How can a small helical protein grip a surface where greasy side chains alternate with exposed backbone groups that need hydrogen-bond partners? That is the problem posed by this site on the KEOPS complex subunit Pcc1, and our candidate is a 77-residue minibinder. All structures and effects here are model predictions, untested by experiment.

Target: MDQSAREVLLYGDDRMAVTSTNDSAATTTAVVTIRIPCGADGDLVTDAEERLSRVKDVNSVTIDKLHSIDPNLSATVITIEITLHWTATMTDEEISDRLAEVSGLESVQWAE

Starting binder: SLSPAELAALIRKYRRLLRKVGIQRQKMINQLNNGEEVEEDESLLAGEEENAATRMARRTYRRGLKMIRYMKRKKNQ

Computed backbone of the complex, before any changes:
Amino acid sequence: MDQSAREVLLYGDDRMAVTSTNDSAATTTAVVTIRIPCGADGDLVTDAEERLSRVKDVNSVTIDKLHSIDPNLSATVITIEITLHWTATMTDEEISDRLAEVSGLESVQWAE
Amino acid sequence: SLSPAELAALIRKYRRLLRKVGIQRQKMINQLNNGEEVEEDESLLAGEEENAATRMARRTYRRGLKMIRYMKRKKNQ
């Protein structure tokens, strides 16, 4: 968000520089890591999209970029850049709460 | 059925093959993201003795290739 830099109104945490891009957005861009068990059927894309789409208030999910695929004995961990399209405008706190519900989600890094 | 020693050997081989698969896949992902031609290796595990470990490693490799190819097609659209 380019409305970000001039607002001394945006202070208090590490989201201040560009955090207002996520404060009341209908979309969220983030880099996430998702653990998909080896026993899961289907391909990695379908499994990832399904897990993210089950989140409350998610209208749709787009996978924008693939950063890594890391298989181990029990699971494959993928790191992807995604865009979440919410059904309504969301606050940063609401977005964090919703992402905490994603099955297999291990980390989130906001793309700014 | 497999002895404990035979099972341990298969698991060790599978871990070794997973590292090999991981290196090749990360190379292809980097190529994709840098706009380079993705160099797939169709014979990555061809020299390995056929057993449960090689079959599982090939499945793992194919699953990752499918995702890389999906991202490649999406990028070309």

The binder's first helix follows the target from Lys65 to Leu73, while its second reaches target Leu44, Val45, Leu66, Ile69 and Ile78. Each round mutates the working design, the best so far, and is judged against it.

Q: What happens with R25G in the first helix and M67R in the second?

A: Predicted binding is far weaker, and no reliable pose emerges. Binder Arg25 originally touches target Ile69 and Pro71, while Met67 nestles among the target's hydrophobic side chains. Burying a charge there could be costly, though glycine could also loosen the helix.

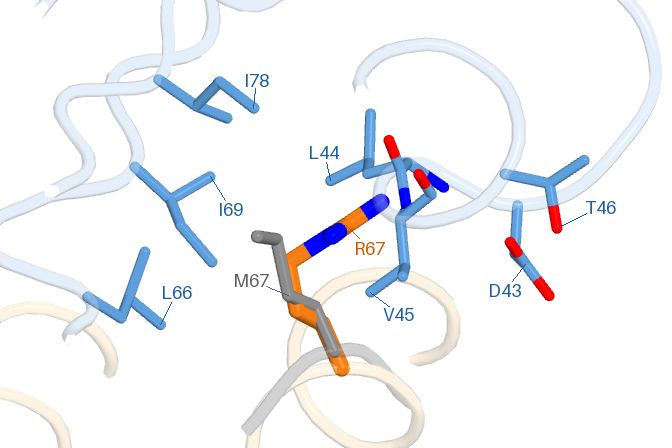
M67R overlaid on the earlier pose, old side chain gray and new orange, with target residues including Leu44, Leu66 and Ile69 in blue. These views use one predicted model apiece and draw its polar contacts as dashes; the discussion ignores those that don't recur across predictions.

Q: What about R19K and V21I, both in the first helix?

A: The pair ranks higher and joins the working design. Neither position steadily touches the target before or after, so contacts do not explain the gain.

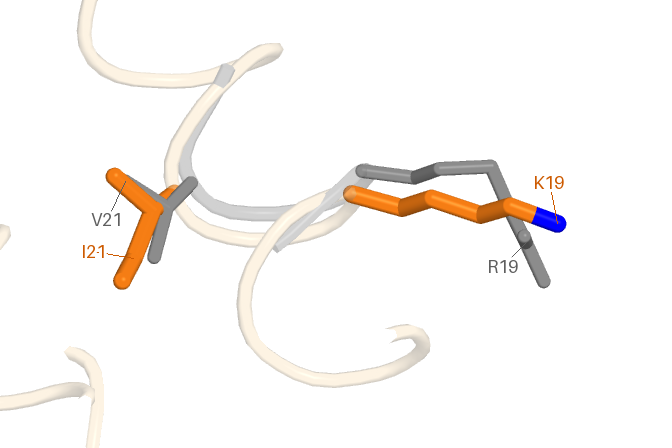
R19K and V21I, with no target residue near enough to draw.

Q: How do L18M and I68T, one in each helix, fare?

A: They underperform badly in silico, leaving the pose uncertain. Binder Leu18 rests against target Pro71 and Asn72, and binder Ile68 against target Ile69. Flexible methionine or small, polar threonine may spoil that fit.

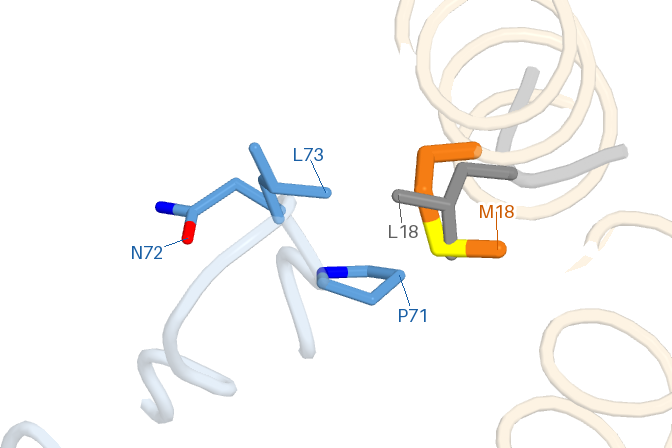
L18M beside target Pro71, Asn72 and Leu73.

Q: Does S43G, in the binder's loop, matter?

A: Predicted binding is about the same. Neither residue keeps hold of the target, and serine stays.

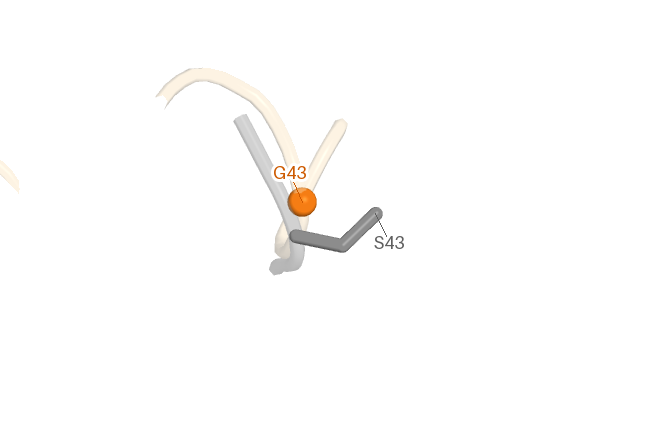
S43G, with no target residue within drawing range.

Q: What follows from Q26L in the first helix and R63M in the second?

A: They are predicted to diminish binding sharply. Binder Gln26 grazes target His67 and Ser68, whereas leucine makes no lasting contact. Methionine keeps Arg63's packing against target Leu44 but loses its hydrogen bond to the Gly42 backbone. Binder Arg59 also loses its bond to target Cys38, and binder Lys66 its salt bridge to Asp43, suggesting that a polar network unravels.

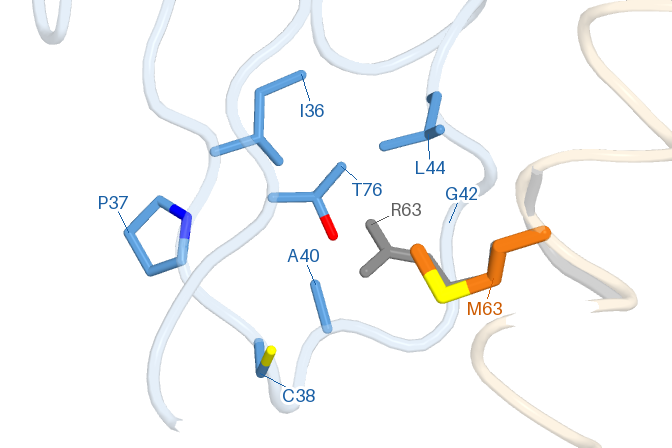
R63M near target Cys38, Gly42 and Leu44.

Q: And R63F alone?

A: It ranks far lower, with no dependable pose. Phenylalanine is greasy enough for target Leu44 but cannot donate a hydrogen bond to Gly42. This spot seems to prefer arginine's flexible stem and charged tip.

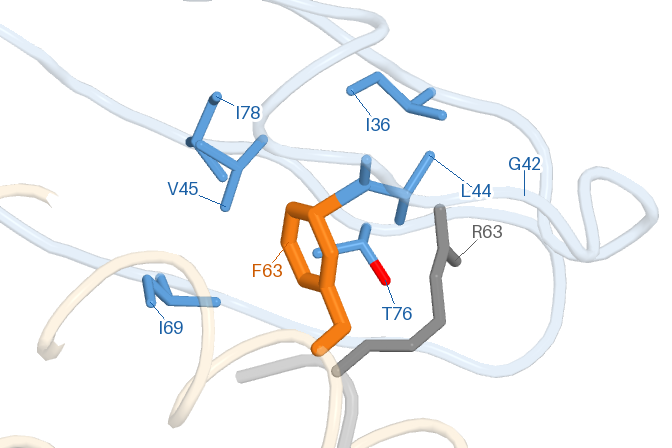
R63F near target Gly42, Leu44 and Val45.

Q: What do G47D in the loop and T60I in the second helix do?

A: They are expected to hurt. Binder position 47 stays clear of the target, and position 60 meets target Pro71 either way. Binder Gln26 gains a bond to the target's His67 backbone, but Ile11 and Arg15 let go of target Leu73, perhaps because the first helix shifts.

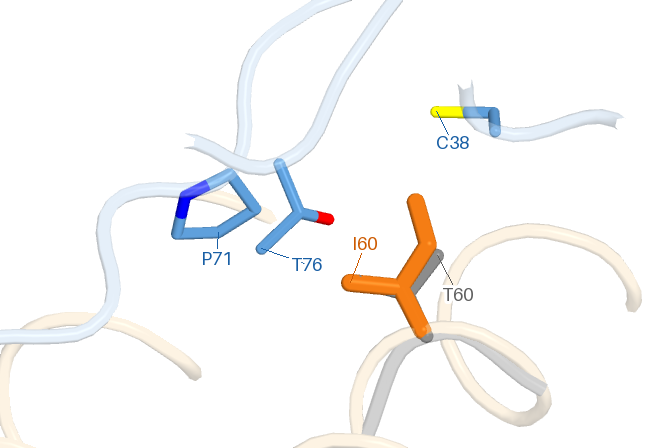
T60I with target Cys38, Pro71 and Thr76.

Q: How does R25L, in the first helix, compare?

A: Predicted binding is much stronger, and this becomes the working design. Leucine lies against target Ile69, as arginine does, while neighbouring binder Gln26 gains a hydrogen bond to the His67 backbone and contact with Ser68. Removing a long, positive side chain may let the helix settle against the target strand.

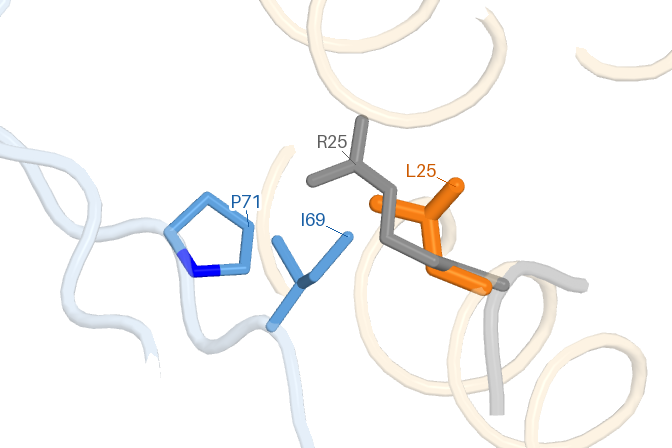
R25L beside target Ile69 and Pro71.

Q: Suppose we make L25D and Q26N together?

A: The ranking hardly moves, so neither is kept. Aspartate still touches target Ile69, and asparagine bonds to the backbone of Ile69 instead of His67. Binder Leu18 loses target Pro71, and binder Met67 loses Ile69. Tolerance of aspartate suggests that losing arginine matters more than gaining leucine, although asparagine may be compensating.

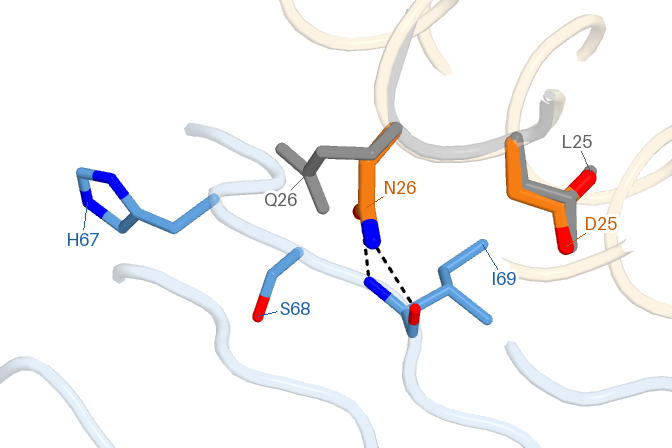
Q26N and L25D along target His67, Ser68 and Ile69.

Q: What of K74R, near the second helix's end?

A: It performs about equally in silico, and lysine stays. Lysine hydrogen-bonds to the target's Ile63 backbone, while arginine only brushes Thr62 and Ile63, so that bond appears dispensable.

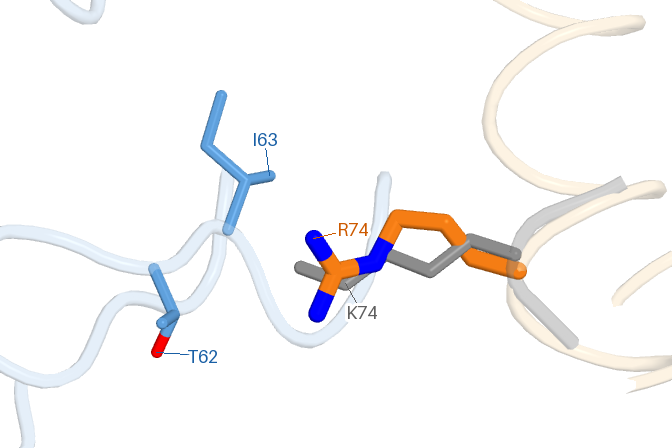
K74R next to target Thr62 and Ile63.

Q: How about G22I in the first helix with M67F in the second?

A: Predicted binding holds steady, and the pair is set aside. Isoleucine leans on target Pro71, which glycine only skims, and phenylalanine meets the same hydrophobic cluster as methionine. Binder Tyr70 gains a hydrogen bond to target Glu49, perhaps offsetting packing lost by binder Leu18, Gln26 and Ile68.

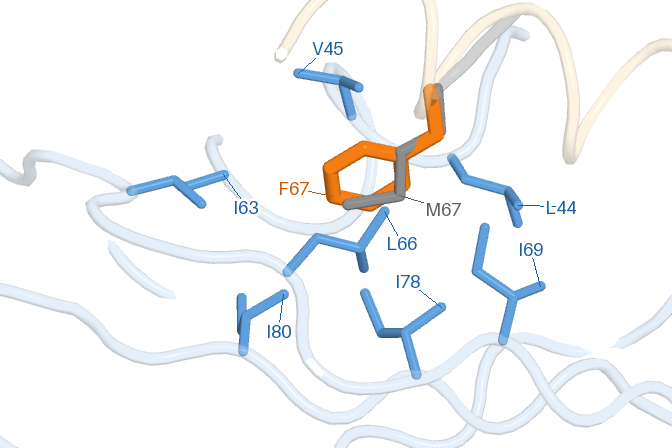
M67F among target Leu44, Val45, Leu66, Ile69 and Ile78.

Q: What does G22M do by itself?

A: It ranks about level and is not adopted. Methionine also reaches target Pro71, but an added contact need not bring a gain.

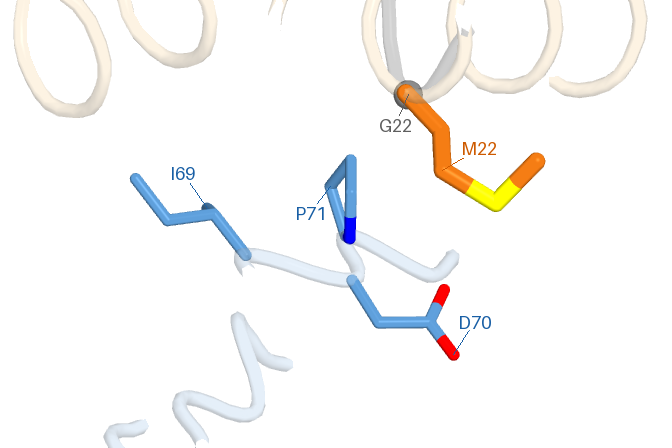
G22M facing target Ile69, Asp70 and Pro71.

Q: Where do I29F and M67Y, one per helix, leave us?

A: With far weaker predicted binding and no trustworthy pose. Binder Ile29 lies along target residues 66 to 69, where a ring may be too bulky. Tyrosine at binder position 67 would bring a hydroxyl into the greasy cluster that accepts phenylalanine. Either could be responsible.

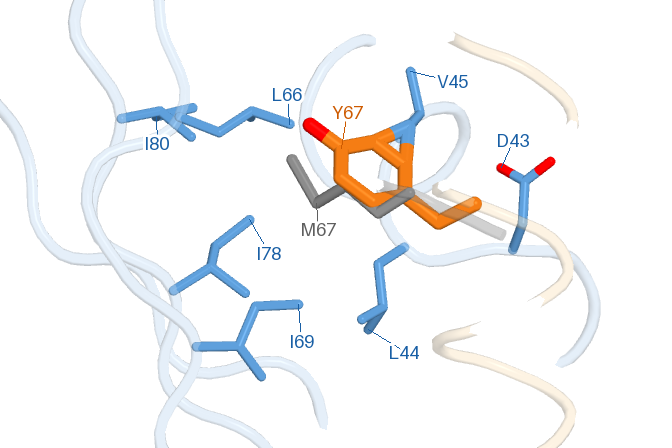
M67Y amid target Leu44, Val45, Leu66 and Ile78.

Q: What comes of R59I and M71W in the second helix?

A: The pair underperforms in silico. Isoleucine gives up Arg59's hydrogen bonds to the target backbone at Cys38 and Ala40. Tryptophan keeps Met71's contacts with target Ile63, Lys65 and Leu66 and adds Asp64, while binder Ile29 slips off His67. The cost may lie in lost bonds or added bulk.

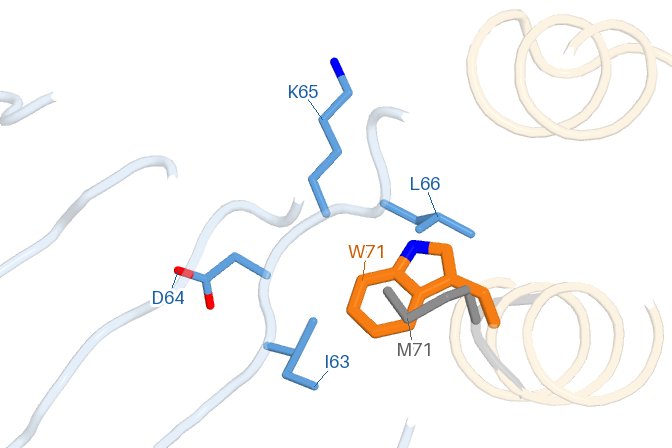
M71W against target Ile63, Asp64, Lys65 and Leu66.

Q: And L25W with T60V?

A: Predicted binding is essentially unchanged, and the working design stands. Tryptophan extends from target Ile69 to Pro71 and Thr76, while valine meets Pro71 more lightly than threonine. Binder Arg59 loses its backbone bonds here too, so they are either nonessential or offset by the new packing.

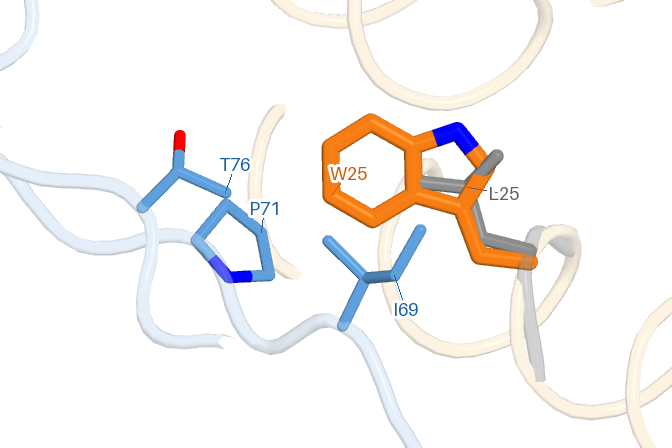
L25W with target Ile69, Pro71 and Thr76.

Q: What is the effect of G22N?

A: It is expected neither to help nor to hurt, so glycine remains. Asparagine adds a hydrogen bond to target Asp70, while binder Gln26 loses contact with Ser68. The new bond may merely replace one to water.

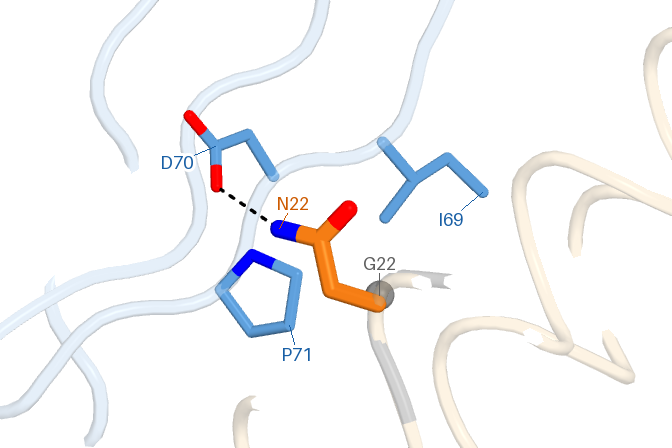
G22N near target Ile69, Asp70 and Pro71.

Q: How do I11L and I29M, in the first helix, perform?

A: They rank lower and are dropped. Binder position 11 only grazes target Leu73 either way. Methionine loses Ile29's contact with target His67, binder Gln26 releases His67 and Ser68, and binder Leu18 leaves Pro71. Branched isoleucine may seat the helix better, though this round does not isolate it.

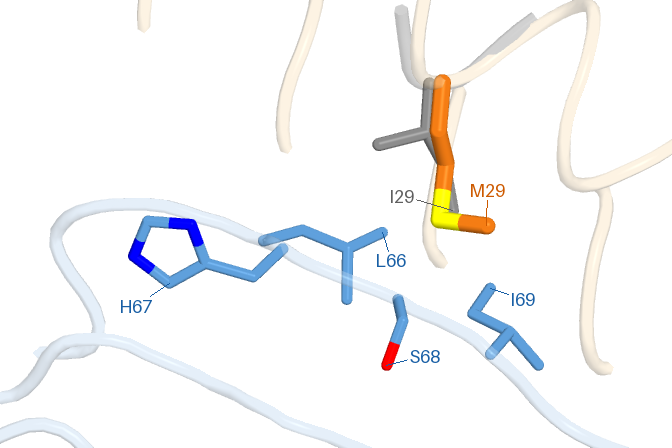
I29M along target Leu66, His67, Ser68 and Ile69.

The best design overall carries R19K, V21I and R25L. It ranks far above the start, with a confidently predicted interface.

Final binder: SLSPAELAALIRKYRRLLKKIGIQLQKMINQLNNGEEVEEDESLLAGEEENAATRMARRTYRRGLKMIRYMKRKKNQ

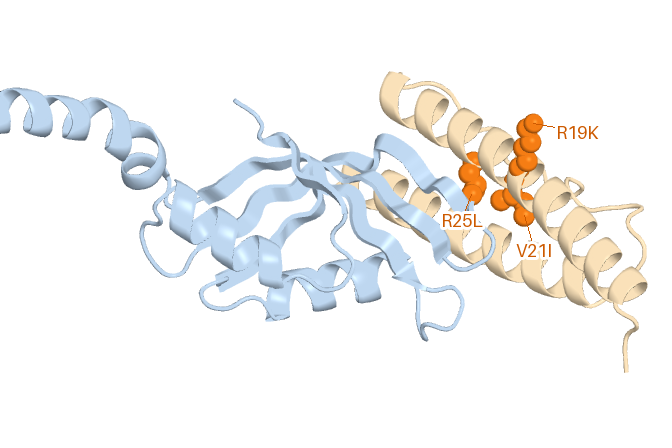
The final complex, target pale blue and binder pale orange, with side chains changed from the start as orange spheres.

What, then, does this target want? The predictions favor hydrophobic packing bordered by polar contacts. Binder Met67 covers the cluster around target Leu44 and Ile69, with phenylalanine apparently tolerated, while binder Leu18, Ile29 and Met71 line the adjoining stretch. Binder Gln26, Asn33 and Arg59 bond to the target backbone, and binder Lys66 pairs with target Asp43.

On the binder, single mutations argue for arginine over phenylalanine at 63 and leucine over arginine at 25, while positions 22, 43 and 74 accept the changes tried. Paired mutations warn, less certainly, against charge or a hydroxyl at 67 and against replacing Leu18, Ile29 or Ile68.